Mutations in an antibody Fv against bacterial urease

The target is bacterial urease: MLALRSSCEHCNVPLSPESGEAMICSFECTFCITCVTELLKEVCPNCGGGFEKRPVRPKELLIKYPASTTVVHKPVAIVAHHKTIKA

The starting Fv, numbered sequentially along each chain: VH: EVQLVQSGAEVKKPGASVKVSCKASGYTFTRFIMHWVRQAPGQGLEWIGGIFPYGGSTYYRRKFQGRVTMTADTSTSTVYMELSSLRSEDTAVYYCARLLSPYYPGEDRGDYWGQGTLVTVSS VL: DVQVTQSPSSLSASVGDRVTITCRSSQSITSGSGYNRLSWYLHKPGKAPQLLIYDASTRASGVPDRFSGSGSGTDFTLTISSLQPEDFATYYCLQDYVDPDTFGQGTKVEIK

Predicted structure:
Amino acid sequence: MLALRSSCEHCNVPLSPESGEAMICSFECTFCITCVTELLKEVCPNCGGGFEKRPVRPKELLIKYPASTTVVHKPVAIVAHHKTIKA
Amino acid sequence: EVQLVQSGAEVKKPGASVKVSCKASGYTFTRFIMHWVRQAPGQGLEWIGGIFPYGGSTYYRRKFQGRVTMTADTSTSTVYMELSSLRSEDTAVYYCARLLSPYYPGEDRGDYWGQGTLVTVSS
Amino acid sequence: DVQVTQSPSSLSASVGDRVTITCRSSQSITSGSGYNRLSWYLHKPGKAPQLLIYDASTRASGVPDRFSGSGSGTDFTLTISSLQPEDFATYYCLQDYVDPDTFGQGTKVEIK
């Protein structure tokens, strides 16, 4: 089940379950669209894979299946990340 | 509606520092990266670096690494660029800019520039 | 580091001429989503740069139809189909995919 993490892993901006700005990799690492497109250059810093827009869970189902309360905040060393992409 | 208003012209001596401000209005300041670009007399445009105001992540062109510091004050929607150890070749017009990204929705696809700040470094 | 080379560095033209400017990146600047992270700017002395084209070929809002862009990967072209008096300026390409964000060296378009 998709965890629906509450914030961007890099910048910590809130990403509510209804947010259109949440992006996930295949392992569900979650970042905001600005970090993904402008800082990470569409490459996940954890797995090296791509990103997709996070789907929205229907509001009614959030009662029974709530979003994750776990905060993951692991800021990326942007310069080092960019060197990994170029290699 | 979107405005980027920069601080006024500066005259500095070699070895000094300068801090240029850029106040943003008309959009959600923390959603977009602010870039800094300069043009020295007779030269082309040169990208200096960028800052994401939410969280303060920065990335700089290598030649400026160690001399440039970008900061953001979210309470005033203002970005600052400080350039230290000034040399005469740092004489330029400095621009802040919110550059267009095709990833954003249509109403967020603006390209906005400050009016420019002339920094003159002379003996 | 990425090299971004414009050609020509300058040109002389008359009103009504067709003008072609090229921009070449030493590395591909097409993103995983298929965006070509290449923009074209017009710059006149005393004014901020003005965006003309983004995503290689998409005209920015309010930019006249005579400006068009093309290309992908490493090779990009700006075309002005019929040069107007207000088009005499310096033109820059900007790539913002490969670190660092890089302007080309510029192309000055002068009146003949």

All structures and binding changes here are computational predictions, not laboratory observations.

Q: Heavy-chain Phe52 rests against target Cys11, Cys32, Thr34, Cys35 and Leu39, and light-chain Ser31 hydrogen-bonds to target Glu42. Does mutating phenylalanine 52 to tyrosine and serine 31 to aspartate improve recognition over the starting design, our reference?

A: No, predicted recognition worsens greatly, with no reliable pose. The added hydroxyl may suit a largely nonpolar patch poorly, and aspartate may repel Glu42.

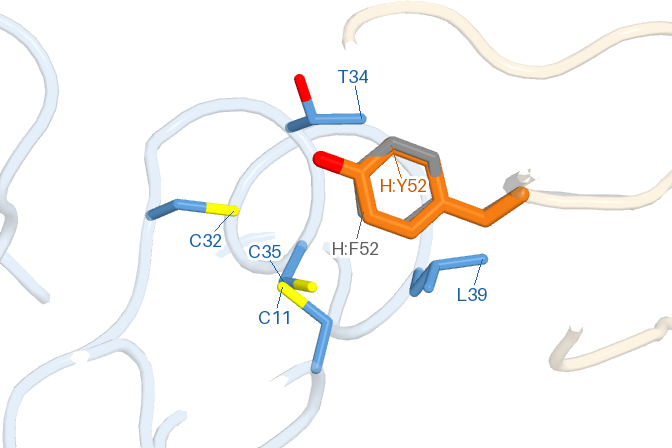
Heavy-chain phenylalanine 52 to tyrosine, overlaid on the reference pose, with the old side chain gray, the new orange, and target Cys11, Cys32, Thr34, Cys35 and Leu39 blue. Dashes in these pictures mark polar contacts in a single prediction; some don't hold up in repeat predictions, and the text doesn't count them.

Q: Heavy-chain Tyr103 lies against target Thr37 and Glu42, hydrogen-bonding to the latter. How does the tyrosine 103 to serine design bind compared with the reference?

A: It is predicted to bind more weakly, and its placement is uncertain. Serine is probably too short to replace the ring's packing.

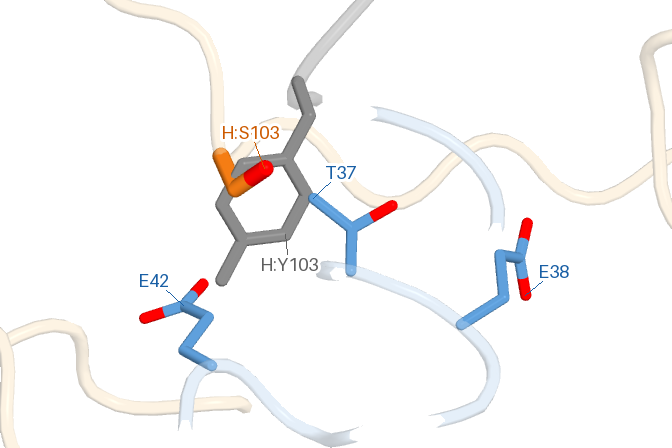
Heavy-chain tyrosine 103 to serine, with target Thr37, Glu38 and Glu42.

Q: Heavy-chain Phe52 covers the target's cysteine patch, heavy-chain Ser101 hydrogen-bonds to target Glu38, and light-chain Ser31 to target Glu42. Mutating phenylalanine 52 to leucine, serine 101 to arginine and serine 31 to aspartate would impair recognition. True?

A: True, predicted recognition suffers badly, and no dependable pose emerges. Lost aromatic packing, crowding by arginine and repulsion of Glu42 could each contribute.

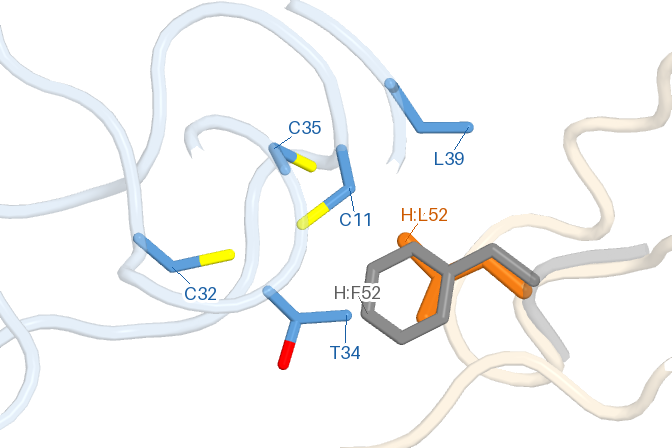
Heavy-chain phenylalanine 52 to leucine, with target Cys11, Cys32, Thr34, Cys35 and Leu39.

Q: Heavy-chain Arg31 and light-chain Arg37 form salt bridges with target Glu21 and Glu38 respectively, while heavy-chain Tyr54 covers target Cys11, Asn12 and Val13. Does mutating arginine 31 to lysine, arginine 37 to tyrosine and tyrosine 54 to leucine enhance binding?

A: No, it sharply reduces predicted binding. The new contacts are uncertain, but losing the positive partner of Glu38 is one plausible cost.

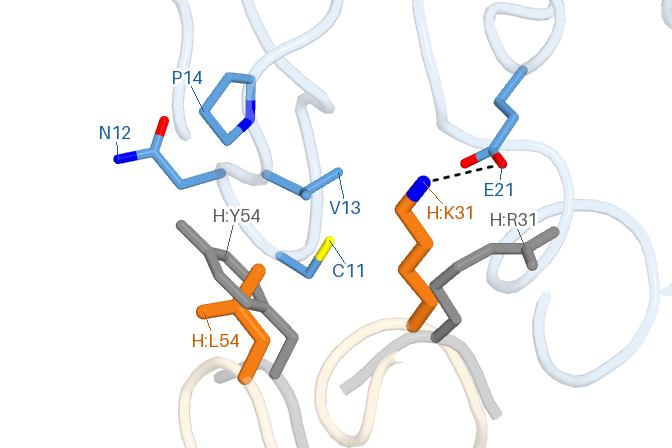
Heavy-chain tyrosine 54 to leucine and arginine 31 to lysine, with target Cys11, Asn12, Val13 and Glu21.

Q: Heavy-chain Tyr103 touches target Thr37 and hydrogen-bonds to target Glu42. Can you tell me whether the tyrosine 103 to phenylalanine design binds less or more avidly than the reference?

A: More avidly, by prediction, and it becomes the reference. The ring still meets Thr37, though hydrogen bonds to Glu42 disappear here and at light-chain Gly32. The ring seems to matter more than the hydroxyl, but the contacts do not explain the gain.

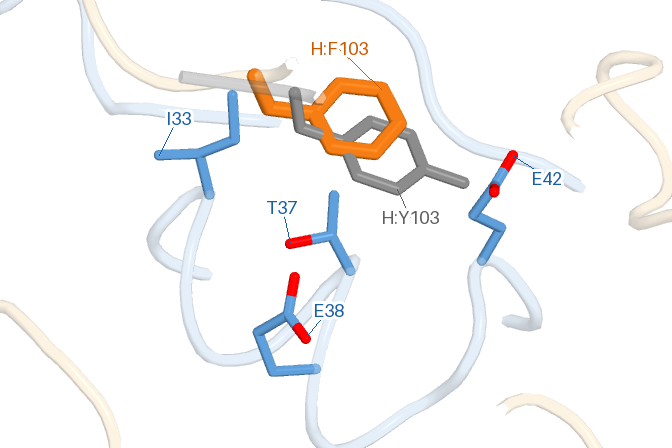
Heavy-chain tyrosine 103 to phenylalanine, with target Ile33, Thr37, Glu38 and Glu42.

Q: Heavy-chain Arg31 pairs with target Glu21, and light-chain Ser31 and Ser33 hydrogen-bond to target Glu42. Does mutating arginine 31 to lysine, serine 31 to isoleucine and serine 33 to arginine improve recognition?

A: No, computed recognition is far worse, without a trustworthy pose. Bulky replacements may disrupt the small hydrogen-bond donors around Glu42.

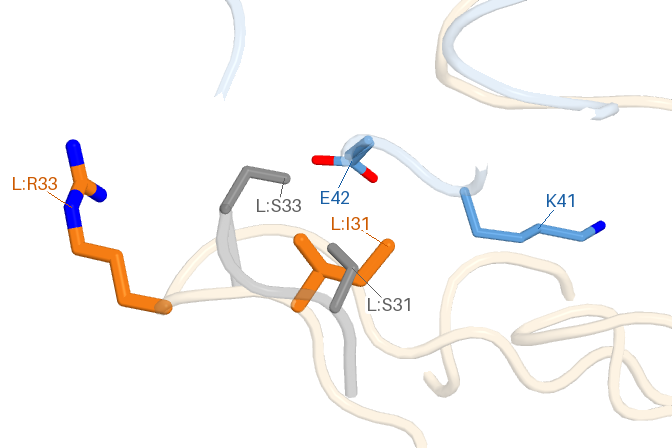
Light-chain serine 33 to arginine and serine 31 to isoleucine, overlaid on the reference pose, with target Lys41 and Glu42.

Q: Heavy-chain Tyr54 covers target Cys11 through Val13, heavy-chain Tyr104 grazes target Thr34 and Glu38, and light-chain Tyr35 makes no lasting contact. How does binding compare after mutating tyrosine 54 to glutamate, tyrosine 104 to isoleucine and tyrosine 35 to histidine?

A: It is predicted to be much weaker, and the pose is unresolved. A charge beside nonpolar Cys11 and Val13 may be part of the penalty.

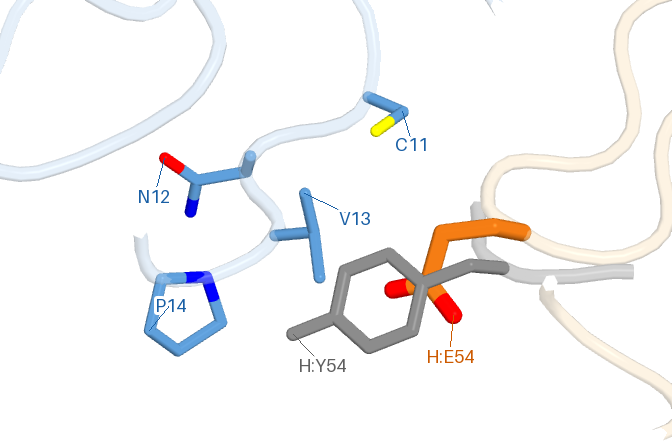
Heavy-chain tyrosine 54 to glutamate, with target Cys11 through Pro14.

Q: Heavy-chain Tyr54 covers that same loop, and light-chain Gln27 brushes target Lys86 and Ala87. Mutating tyrosine 54 to threonine and glutamine 27 to aspartate would impair recognition. True?

A: Not true; predicted recognition improves, and this becomes the reference. Thr54 keeps target Cys11 and Val13, while Asp27 has no stable partner. Light-chain Tyr97, Val98 and Asp99 gain packing with target Ile85, His82 and Val79 respectively. That may explain the improvement, though neither mutation can be credited alone.

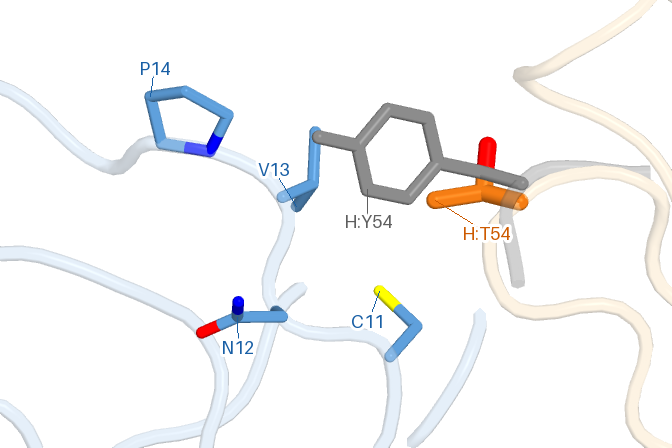
Heavy-chain tyrosine 54 to threonine, with target Cys11 through Pro14.

Q: Light-chain Ile29 has no consistent contact with the target. Does isoleucine 29 to valine enhance binding?

A: No, it reduces modelled binding. Val29 also stays off the target, yet light-chain residues 97 to 99 lose their newly gained packing. Isoleucine may support that neighboring loop indirectly.

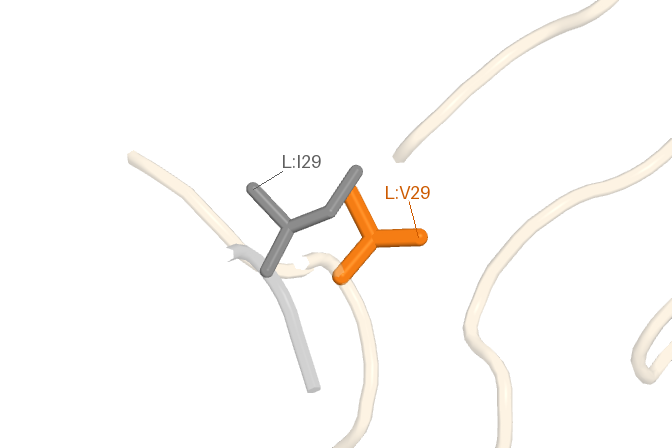
Light-chain isoleucine 29 to valine, with no target residue near enough to show.

Q: Heavy-chain Phe103 now meets target Thr37 and Glu42. Light-chain Val98 touches target His82 and Ile85, and light-chain Asp99 target Val79 and His82. With phenylalanine 103 to tyrosine, valine 98 to isoleucine and aspartate 99 to glycine, would you say the design binds less or more avidly?

A: More avidly, the model predicts, making it the reference. Tyr103 and light-chain Gly32 regain hydrogen bonds to Glu42, Ile98 also reaches target Lys41, and Gly99 keeps a backbone hydrogen bond to His82. Heavy-chain Tyr59 moves from target Leu39 to Val79 and His82. Since tyrosine 103 alone trails phenylalanine, the light-chain mutations plausibly supply the gain.

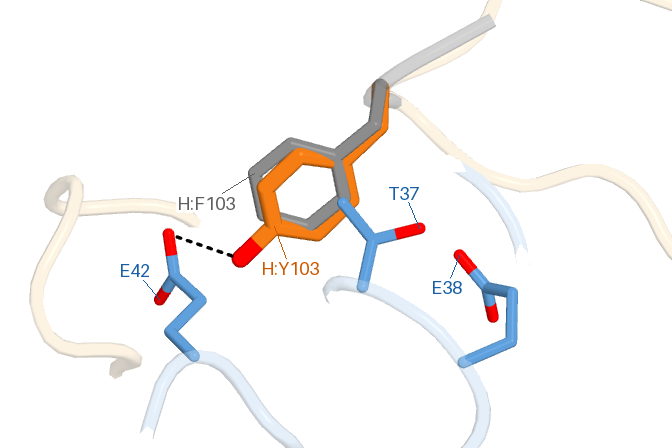
Heavy-chain phenylalanine 103 to tyrosine, with target Thr37, Glu38 and Glu42.

Q: Heavy-chain Tyr59 contacts target Ile78, Val79 and His82, while heavy-chain Tyr103 and light-chain Ser31 hydrogen-bond to target Glu42. Does mutating tyrosine 59 to arginine, tyrosine 103 to glutamate and serine 31 to asparagine improve recognition?

A: No, predicted recognition worsens. Arg59 keeps Ile78 but approaches the like charge of target Lys41, Glu103 only skims target Ile33, and Asn31 scarcely reaches Glu42. Repulsion and lost hydrogen bonds probably outweigh new packing by heavy-chain Pro102.

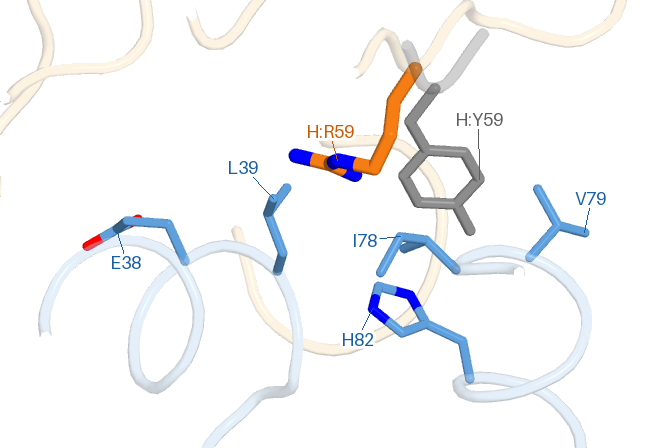
Heavy-chain tyrosine 59 to arginine, with target Leu39, Ile78, Val79 and His82.

Q: Light-chain Ile98 nestles among target Lys41, His82 and Ile85. How does the isoleucine 98 to serine design bind compared with the reference?

A: Far more weakly, by prediction. Ser98 merely grazes His82, light-chain Tyr97 loses its backbone hydrogen bond to Lys41, and heavy-chain Tyr59 leaves target Val79 and His82. This spot between two target segments appears to need nonpolar bulk.

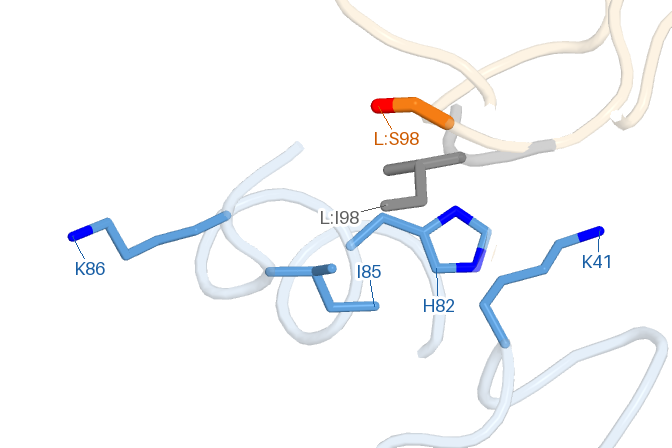
Light-chain isoleucine 98 to serine, with target Lys41, His82, Ile85 and Lys86.

Q: Heavy-chain Tyr59 and Ser101 hydrogen-bond to target His82 and Glu38 respectively, and light-chain Tyr97 leans on target Lys41. Mutating tyrosine 59 to leucine, serine 101 to histidine and tyrosine 97 to tryptophan would impair recognition. True?

A: Not true; computed recognition improves, giving a new reference. Leu59 makes only glancing contact, but His101 hydrogen-bonds to target Thr34 and packs against it and Glu38, while Trp97 spans target Lys41 and Glu42. Heavy-chain Tyr104 and Pro105 reach target Glu21, and light-chain Asp27 forms a salt bridge with target Lys86. The broader coverage may outweigh heavy-chain Tyr103 releasing Glu42.

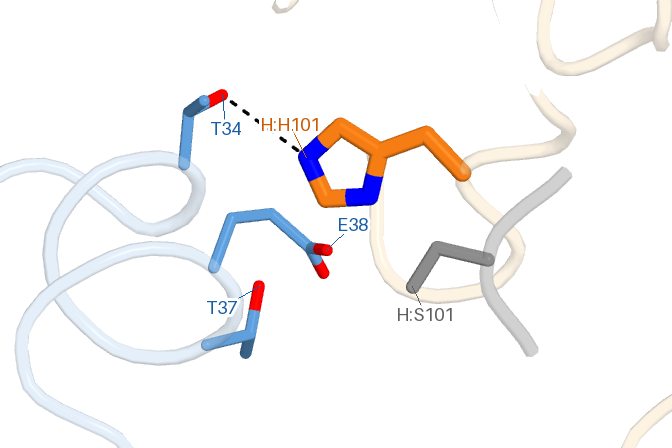
Heavy-chain serine 101 to histidine, with target Thr34, Thr37 and Glu38.

Q: Heavy-chain Arg31 pairs with target Glu21, and light-chain Ile98 contacts target Lys41, His82, Ile85 and Lys86. Does mutating arginine 31 to glutamate and isoleucine 98 to valine enhance binding?

A: No, it reduces expected binding. Val98 keeps the same partners. Glu31 retains a backbone hydrogen bond to target Thr34 but sets a negative charge beside Glu21, making the charge reversal the likelier cause.

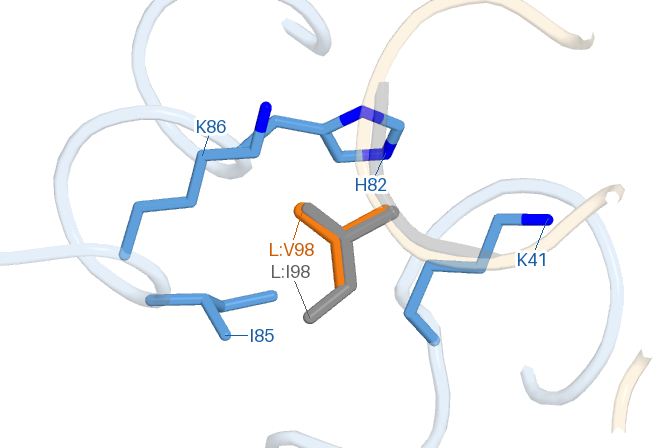
Light-chain isoleucine 98 to valine, with target Lys41, His82, Ile85 and Lys86.

Q: In the heavy chain, Ile33 meets target Glu38 and Leu39, Leu59 brushes target Val79 and His82, and Tyr103 covers target Ile33 and Thr37. With isoleucine 33 to valine, leucine 59 to phenylalanine and tyrosine 103 to proline, does the design bind less or more avidly?

A: Less avidly, in the model. Val33 keeps only Glu38, Phe59 picks up Leu39, and Pro103 loses hold of the target. Heavy-chain His101 also leaves target Thr34. Removing the ring at 103 probably contributes, as with serine.

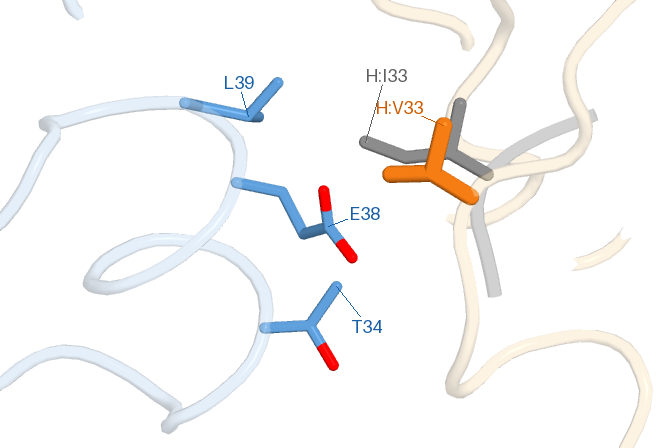
Heavy-chain isoleucine 33 to valine, with target Thr34, Glu38 and Leu39.

Q: Heavy-chain Ile33 meets target Glu38 and Leu39, light-chain Trp97 spans target Lys41 and Glu42, and light-chain Ile98 links Lys41 to the target's His82 helix. Does mutating isoleucine 33 to phenylalanine, tryptophan 97 to tyrosine and isoleucine 98 to serine improve recognition?

A: No, predicted recognition falls steeply, and the binder shifts position. Phe33 keeps both partners, Tyr97 holds only Glu42, and Ser98 disengages. Serine, already costly alone, likely explains much of this.

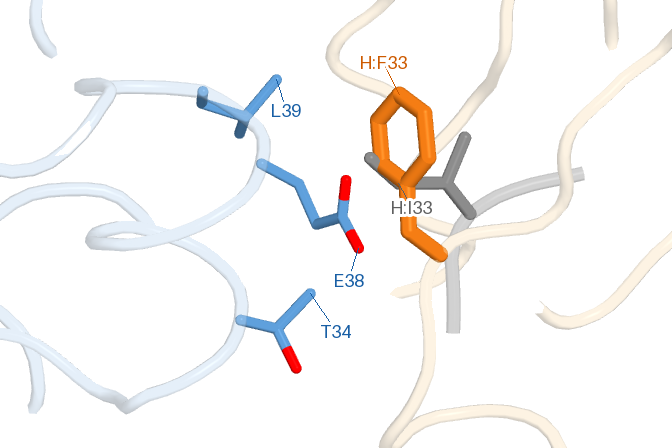
Heavy-chain isoleucine 33 to phenylalanine, with target Thr34, Glu38 and Leu39.

Q: Heavy-chain Thr54 touches target Cys11, and heavy-chain His101 sits against target Thr34 and Glu38. How does binding compare after mutating threonine 54 to tyrosine and histidine 101 to arginine?

A: It is predicted to be weaker. Tyr54 adds target Asn12 and Val13, while Arg101 keeps the Thr34 hydrogen bond without histidine's packing. Contacts with target Thr37, Glu21 and Lys86 also drop away, perhaps because flexible arginine seats the binder less snugly, though either mutation could be responsible.

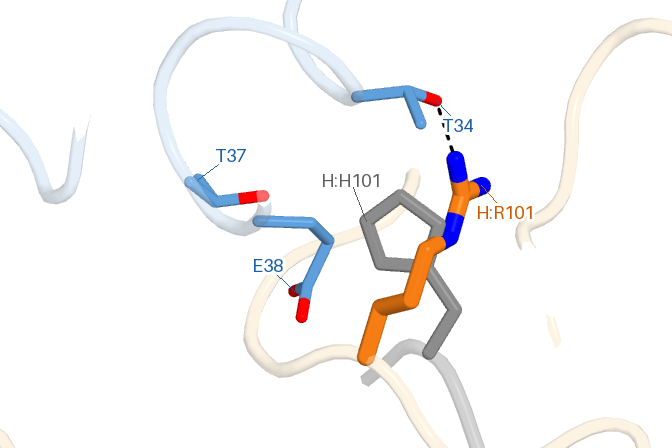
Heavy-chain histidine 101 to arginine, with target Thr34, Thr37 and Glu38.

The standing reference is the best design overall, predicted to bind far better than the start. It carries heavy-chain Thr54, Leu59 and His101, and light-chain Asp27, Trp97, Ile98 and Gly99.

Its sequence: VH: EVQLVQSGAEVKKPGASVKVSCKASGYTFTRFIMHWVRQAPGQGLEWIGGIFPTGGSTLYRRKFQGRVTMTADTSTSTVYMELSSLRSEDTAVYYCARLLHPYYPGEDRGDYWGQGTLVTVSS VL: DVQVTQSPSSLSASVGDRVTITCRSSDSITSGSGYNRLSWYLHKPGKAPQLLIYDASTRASGVPDRFSGSGSGTDFTLTISSLQPEDFATYYCLQDWIGPDTFGQGTKVEIK

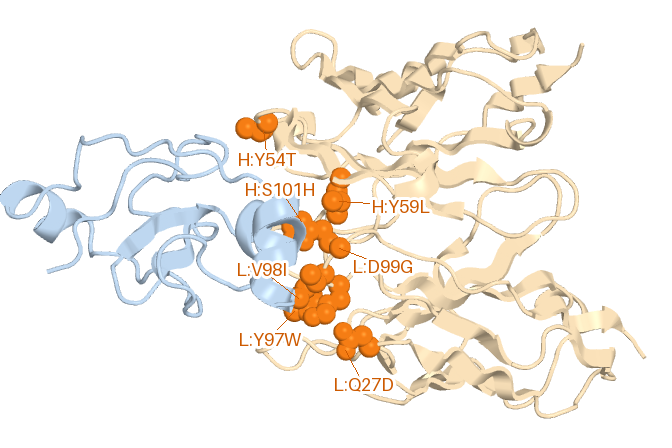
The final complex, with the target pale blue, the binder pale orange and side chains that differ from the start as orange spheres.

The predictions favor a binder that covers the target from Thr34 to Glu42 and reaches its His82 helix. Single mutations give the clearest support for a branched nonpolar residue at light-chain 98, an aromatic ring at heavy-chain 103, and isoleucine behind the interface at light-chain 29.

With less certainty, because these mutations come in groups, the predictions favor heavy-chain Phe52 and Thr54 at the cysteine patch, heavy-chain His101 against target Thr34, and light-chain Trp97 across target Lys41 and Glu42. They also favor partnering the target's acids: Glu21 with heavy-chain Arg31, Glu38 with light-chain Arg37, and Glu42 with light-chain Ser31 and Ser33. They argue against placing negative charges beside those glutamates, enlarging those serines, or replacing the packing side chains at light-chain 98 and heavy-chain 103 with small polar ones.